Substitutions in a minibinder against a bacterial PTS EIIA type-2 domain

The target is a bacterial protein containing a PTS EIIA type-2 domain, a module of the phosphotransferase system. The binding site combines a helical face, largely nonpolar in the middle and basic at one end, with a neighbouring strand and loops. Every structure and binding outcome described here is a computational prediction, and none is a measurement.

Target sequence: MKILDFLSENLVITDLKGKTKKEVINELIDVLAKKKLVKSVDKTIEAIMKRESTGSTGIGQGVAIPHAKSEEVSKIVASLGISRAGVDFDSLDGEPVYIVFLMIAPPESISEHLQAIAKISRLLKDKFFRQSLRDAQSSHEVIKIIKEEDEL

Starting design, a 68-residue minibinder: MITEEELDALFDRAAEAEVERFERLVAEGKESADDLFDELIAGIFRAWIIYQALLAEVRREQRRRAQQ

Backbone model:
């Protein structure tokens, strides 16, 4: 599978405005709602926040991967946000988050959901990939960076 | 000393093993997919965190050797 199977230019925010976990999750879900990829924004936020309450997905190195299973989507969807200022995400290393990769999958797609989380985690473990995303000037550039890394 | 390429391969195998374990256990009917998913995601994130710590040590040792 490829990350760009469920992420496109219109689902990327290169300058997240939120400063807290809930604010940036809301921004990212709003992007999905604009594309009609989620049924209810409020229920989708609730699903993500419920998962976050069992343990932060801010896994360190400026990365968070908020995710949930939800019937509010009919297929795996994702949105990606870059923060310039940093987000208070309750990250496991106590540092701000700058890259937020949000993913939601229907309950029947759990295997594909796990594979996608494993894949994005594999890409994000590379420091140069993370820095390239943070330096990107546009959503188009972000998609290009992902395409090049995901082909390797 | 382990190389960065070897460490990358170990992470990739750990993440793949979690996916294979999920598929096997669900196919065998041993656990609910919901309960198992969160456990396996936590496993992938732990592998990620360990990878970052070990990579820092590998790079520190590489820099130490290059200064000789």
């Amino acid at each position: 599978m490829k990350i760009l199977d469920f992420l496109s230019e219109n689902l990327v925010i290169t300058d997240l405005k939120g400063k807290t976990k809930k604010e940036v999750i809301n921004e990212l879900i709003d992007v999905l709602a604009k594309k009609k990829l989620v049924k209810s924004v409020d229920k989708t936020i609730e699903a993500i926040m419920k998962r976050e309450s069992t343990g932060s997905t801010g896994i360190g190195q400026g990365v968070a991967i908020p995710h949930a299973k939800s019937e509010e989507v009919s297929k795996i969807v994702a949105s990606l946000g870059i923060s310039r200022a940093g987000v208070d995400f309750d990250s496991l290393d106590g540092e701000p988050v700058y890259i937020v990769f949000l993913m939601i999958a229907p309950p029947e797609s759990i295997s594909e959901h796990l594979q996608a989380i494993a894949k994005i985690s594999r890409l994000l473990k590379d420091k140069f990939f993370r820095q390239s995303l943070r330096d990107a000037q546009s959503s188009h550039e972000v998609i290009k960076i992902i395409k090049e890394e995901d082909e390797l | 000393m382990i190389t960065e390429e070897e460490l990358d391969a170990l992470f990739d195998r750990a993440a793949e093993a979690e996916v294979e374990r999920f598929e096997r256990l669900v196919a065998e009917g041993k656990e609910s997919a919901d309960d198992l998913f969160d456990e396996l995601i936590a496993g992938i994130f732990r592998a990620w965190i360990i990878y970052q710590a070990l990579l820092a040590e590998v790079r520190r040792e590489q820099r130490r050797r290059a200064q000789q």

In the starting model, helix 1 of the binder runs along the target helix from Ile110 to Lys125. Helix 2 of the binder sets Phe37, Phe45 and Trp48 between that helix and the adjoining strand and loops. Each variant is built on and compared with the template, the best design so far, which at first is the starting design. All substitutions are in the binder.

E23G/F45Q is expected to reduce affinity sharply. In the template, Glu23 on helix 1 hydrogen-bonds to target Ser111 and Gln115, while Phe45 rests against target Thr57, Ile59, Ile65, His67 and Ile117. The variant cannot be placed reliably on the target. Glycine has no side chain to make those bonds, and glutamine probably suits the mostly nonpolar patch poorly, so either could be responsible.

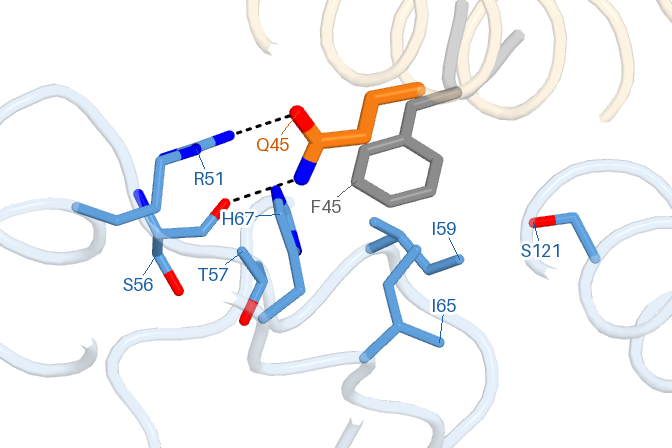
F45Q near target Ile59, Ile65 and His67, with the old side chain in gray, the new one in orange and target residues in blue. The close-ups each come from a single predicted structure, whose polar contacts are dashed; a bond that most other predictions lack is treated as absent in the text.

E16Q/F45D is also expected to reduce affinity greatly, and its binding mode is uncertain. Binder Glu16 on helix 1 has no consistent contact to lose. The likelier cause is position 45, where a short, charged aspartate would have to shed water to approach the target's isoleucines.

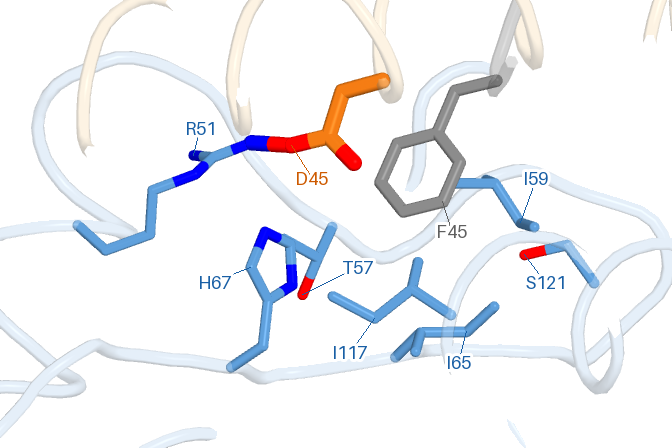
F45D with target Thr57, Ile59, Ile65 and His67.

For E23L/I44T, a large reduction in affinity is expected, and no dependable complex emerges. Leucine cannot form the hydrogen bonds of binder Glu23, and threonine is smaller and more polar than Ile44, which meets target Ala118 from helix 2. The two effects cannot be separated here.

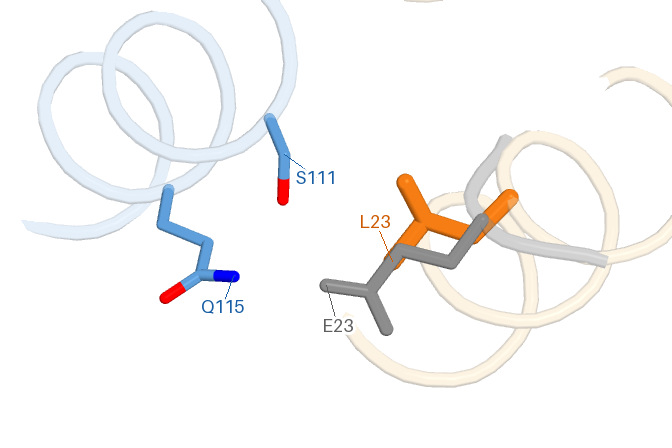
E23L beside target Ser111 and Gln115.

A33M/F45R is expected to reduce affinity severely, again without a well-defined placement. Binder Ala33 on helix 2 only grazes target Ile110, and methionine adds bulk there. Arginine brings a charge to the nonpolar patch that binder Phe45 covers, a plausible mismatch given the other polar replacements at this position.

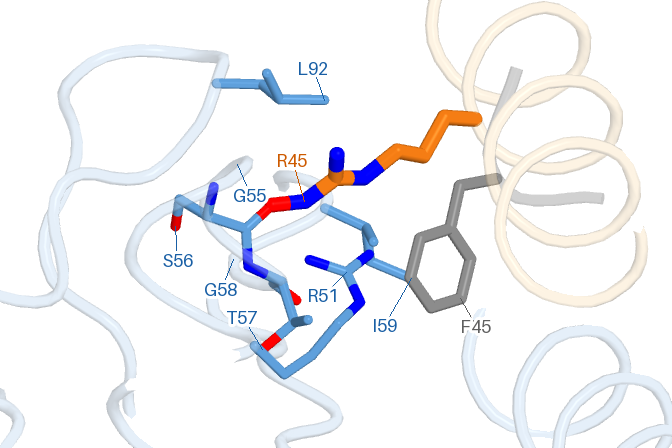
F45R with target Arg51, Thr57, Ile59 and Leu92.

F11W/D34E is expected to leave affinity about the same, and the template is kept. On helix 1, tryptophan lies against target Ser121, Arg122 and Lys125 just as phenylalanine does, so the larger ring finds no new partner. On helix 2, the salt bridge from Asp34 to target Lys69 gives way to glancing contact with Lys69 and Ile110, at no evident net cost.

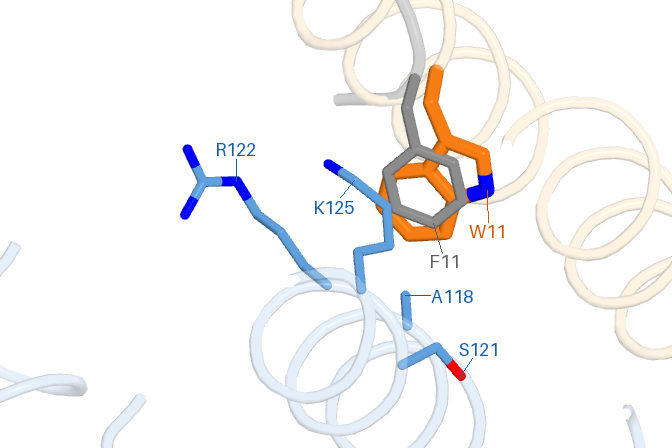
F11W alongside target Ser121, Arg122 and Lys125.

E23L/I49L is expected to reduce affinity. Binder Leu23 still touches target Ser111 but gives up the hydrogen bonds to Ser111 and Gln115. On helix 2, Leu49 settles against target Leu92, which Ile49 only brushes, while Phe37 loses contact with target Lys69. The missing hydrogen bonds probably outweigh the added packing. The larger predicted loss with E23L/I44T suggests that Thr44 carries a cost of its own.

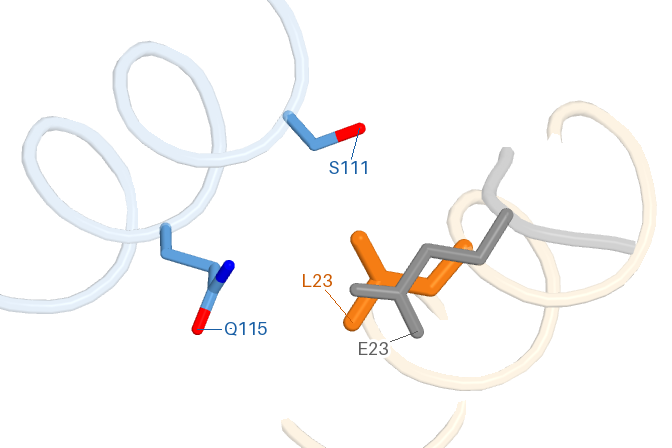
E23L and the target's Ser111 and Gln115.

With F11V/V19K, the expected reduction in affinity is large, and the binder has no trustworthy position on the target. Valine offers less surface than binder Phe11 to target Ser121, Arg122 and Lys125. Further along helix 1, lysine puts a charge where Val19 meets target Leu114 and Gln115. Either change might unseat the helix.

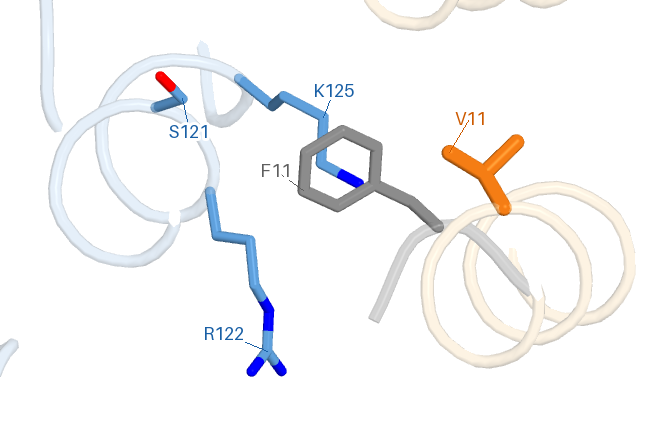
F11V with target Ser121, Arg122 and Lys125.

F11Y/F45V is expected to reduce affinity strongly and gives no reliable complex. Tyrosine preserves the ring at binder position 11, which points to Val45 as the likelier cause. Nonpolar character alone seems insufficient there, perhaps because valine is too short to span target Ile59, Ile65 and His67.

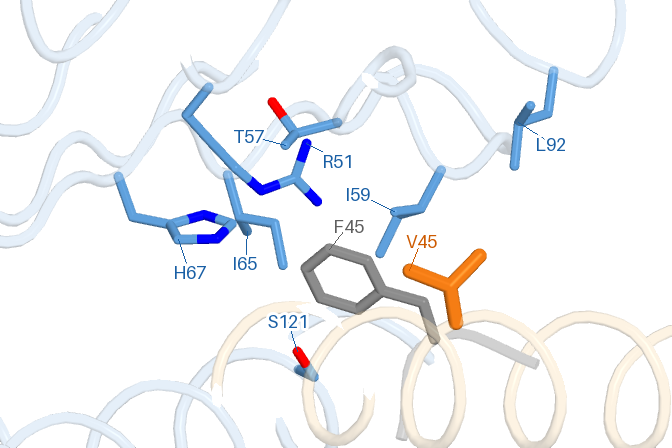
F45V near target Thr57, Ile59, Ile65 and His67.

I41V/Q52H, both on helix 2, is expected to enhance affinity and becomes the template. The smaller Val41 keeps target Ile117 but no longer reaches Leu114, and binder Phe37 gains contact with Ile117. His52 retains the contact with target Gln61 and packs against Lys125, in place of glutamine's hydrogen bond to that residue's backbone. Trimming position 41 may let Phe37 sit closer, or the histidine ring may fit better, but neither effect is isolated.

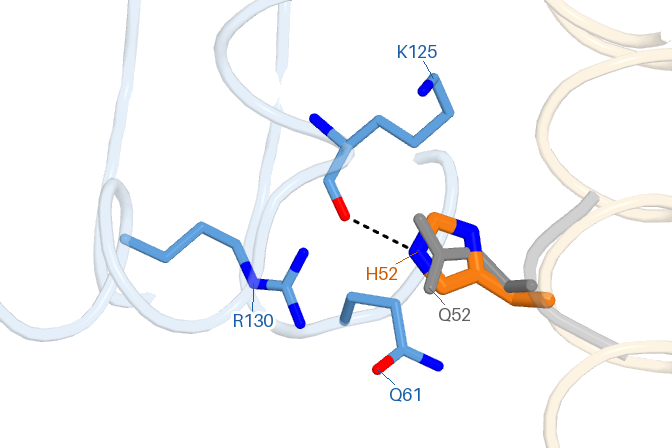
Q52H with target Gln61, Lys125 and Arg130.

A33F/V41Y is expected to reduce affinity greatly, leaving the binding mode unresolved. Large rings replace binder Ala33, near target Ile110, and Val41, against target Ile117. Crowding that holds helix 2 away from the target is a reasonable inference.

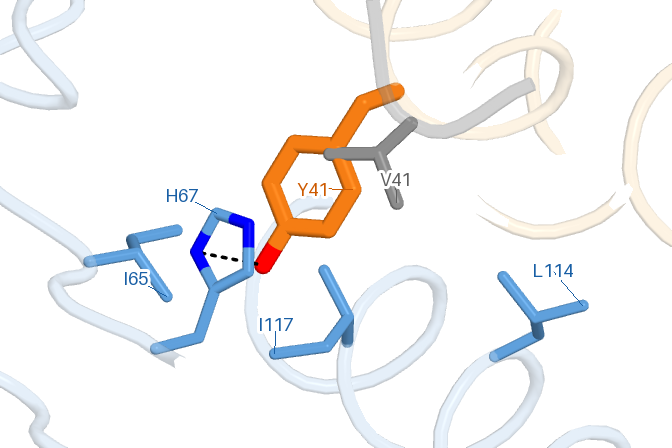
V41Y among target Ile65, His67, Leu114 and Ile117.

F37T/H52E brings a steep reduction in expected affinity and no credible placement. Threonine is unlikely to cover the surface that binder Phe37 occupies across target His67, Ile110, His113, Leu114 and Ile117. Glutamate also removes the ring that lies against target Gln61 and Lys125, so both substitutions may contribute.

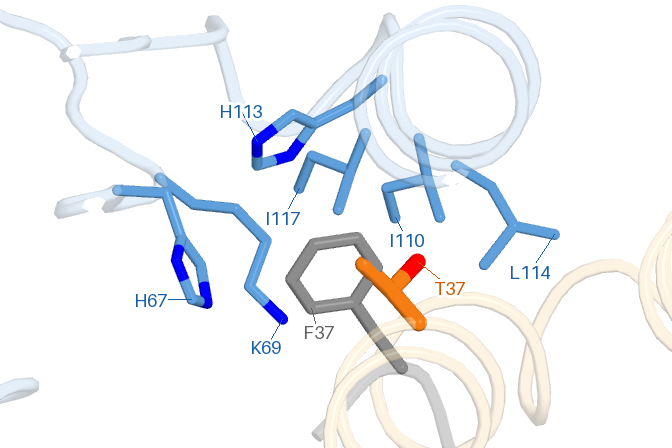
F37T with target His67, Ile110, His113, Leu114 and Ile117.

D8A/A15L, on helix 1, is expected to enhance affinity, and both substitutions are carried forward. Ala8 gives up the salt bridge from aspartate to target Lys125. Leu15 presses against target Ala118 and Arg122, where alanine scarcely reaches Ala118. Elsewhere, binder Ala33 gains contact with target Ile110, while Phe11 and Val41 lose target Ser121 and Ile117, respectively. Leucine probably fills the space over the small Ala118 and along the aliphatic stem of Arg122, outweighing the lost charge pair.

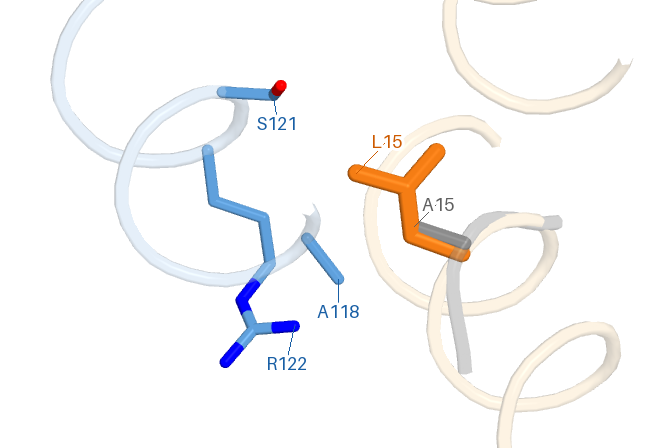
A15L beside target Ala118, Ser121 and Arg122.

For L40V/I44H, on helix 2, expected affinity is essentially unchanged, so the template stays. Val40 keeps the contact with target Leu114, and His44 the one with target Ala118. Binder Val19 loses target Gln115, and Phe45 loses target Ile65 and Ile117, without an apparent penalty. Both substituted positions seem to allow some variety while they still reach their partners.

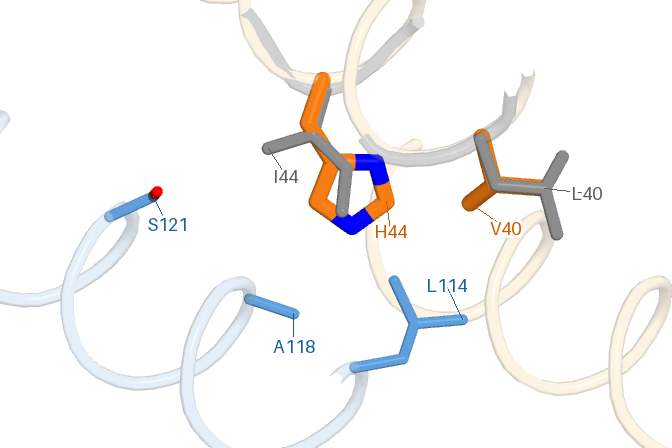
I44H and L40V with target Leu114, Ala118 and Ser121.

F11Y/W48T is likewise expected to leave affinity about level and is not adopted. Tyr11 keeps the contacts with target Arg122 and Lys125. Binder Trp48 hydrogen-bonds to the backbone of target Ile59 and contacts Ile59, Gln61, Val63, Ser121, Leu124 and Lys125, whereas threonine merely skims Ile59 and Ser121. A new salt bridge from binder Glu16 to target Arg122 and packing of binder Ile49 against target Leu92 may compensate, but the contacts do not fully explain why so large a loss is tolerated.

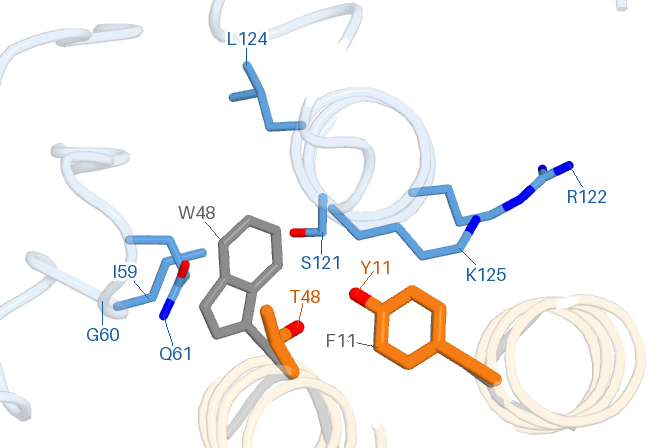
W48T and F11Y with target Ile59, Gln61, Ser121, Arg122 and Lys125.

A14I/L40A is expected to enhance affinity and becomes the template. Position 14 on helix 1 makes no lasting target contact as either residue, and Ala40 touches target Leu114 as leucine does. Binder Ala33 loses target Ile110, and Phe45 loses target Ile117. These contacts do not account for the gain. Better packing between the binder's own helices is one possibility.

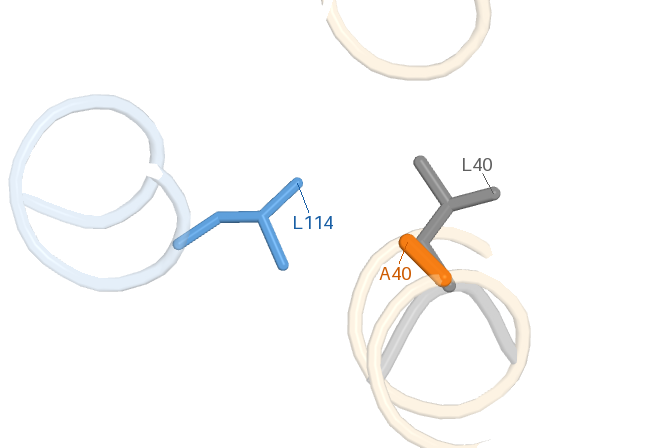
L40A next to target Leu114.

With F11Y/E23R, little change in affinity is expected, and the template is retained. Tyr11 stays against target Lys125, Arg23 hydrogen-bonds to target Ser111 and Gln115 as glutamate does, and binder Trp48 adds contact with target Gly60. Serine and glutamine can both donate and accept hydrogen bonds, which may explain why position 23 tolerates either charge while variants with leucine or glycine fare worse.

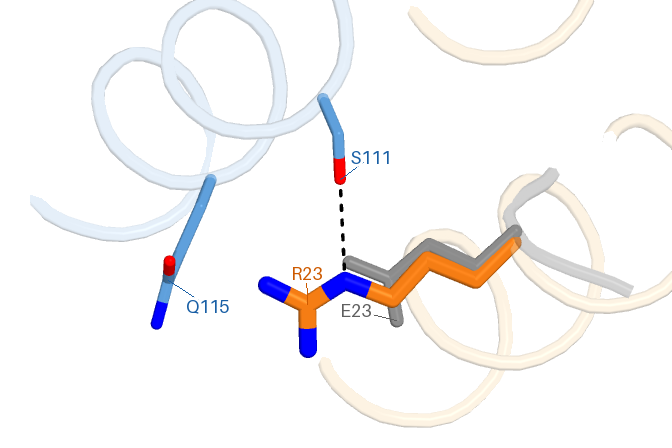
E23R with target Ser111 and Gln115.

F37I/W48M is expected to reduce affinity. Ile37 keeps target Ile110 and Leu114 and adds Lys69, but loses His67, His113 and Ile117. Met48 keeps target Ile59, Ser121, Leu124 and Lys125, but loses Gln61, Val63 and the backbone hydrogen bond. Target Ile110 trades binder Phe22 for Ala33 and Asp34, and binder Phe45 regains target Ile117. Because a variant with threonine at position 48 is tolerated, losing the ring at 37 is the more probable cause.

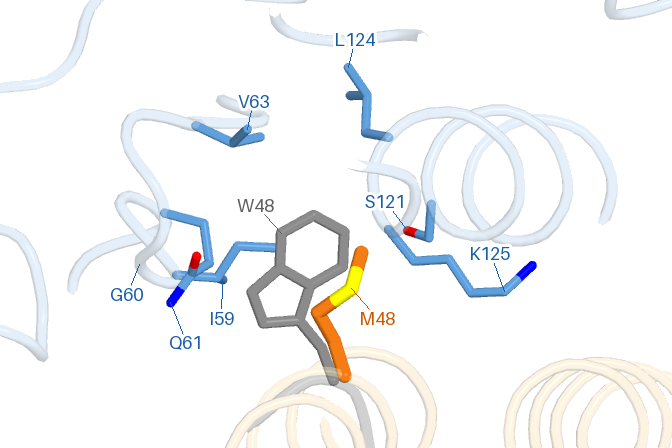
W48M with target Ile59, Gln61, Val63, Ser121, Leu124 and Lys125.

The best design overall carries D8A/A14I/A15L/L40A/I41V/Q52H, a combination expected to enhance affinity greatly over the starting design.

Final sequence: MITEEELAALFDRILEAEVERFERLVAEGKESADDLFDEAVAGIFRAWIIYHALLAEVRREQRRRAQQ

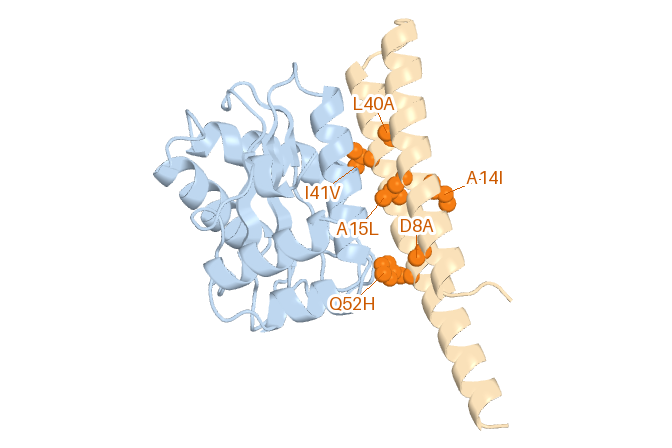
The final complex, with the target in pale blue, the binder in pale orange and side chains that differ from the start as orange spheres.

Against this target, the predictions favor phenylalanine at binder positions 37 and 45, the first between target His67 and the helix around Leu114, the second over Ile59 and Ile65. Every variant replacing either has lower predicted affinity, although each carries a second substitution. On helix 1, the models favor an aromatic ring at 11 against target Lys125, leucine at 15 over Ala118 and Arg122, a small nonpolar residue at 19 against Leu114, and a hydrogen-bonding side chain at 23 for Ser111 and Gln115. On helix 2, they favor compact residues at 40 and 41 and histidine at 52, each supported only as part of a pair. Binder Trp48 makes broad contact but appears replaceable in at least one setting, and the salt bridges from positions 8 and 34 appear dispensable. The predictions argue against polar, charged or short side chains at 45, removal of the ring at 37, loss of hydrogen bonding at 23, and large rings introduced together at 33 and 41.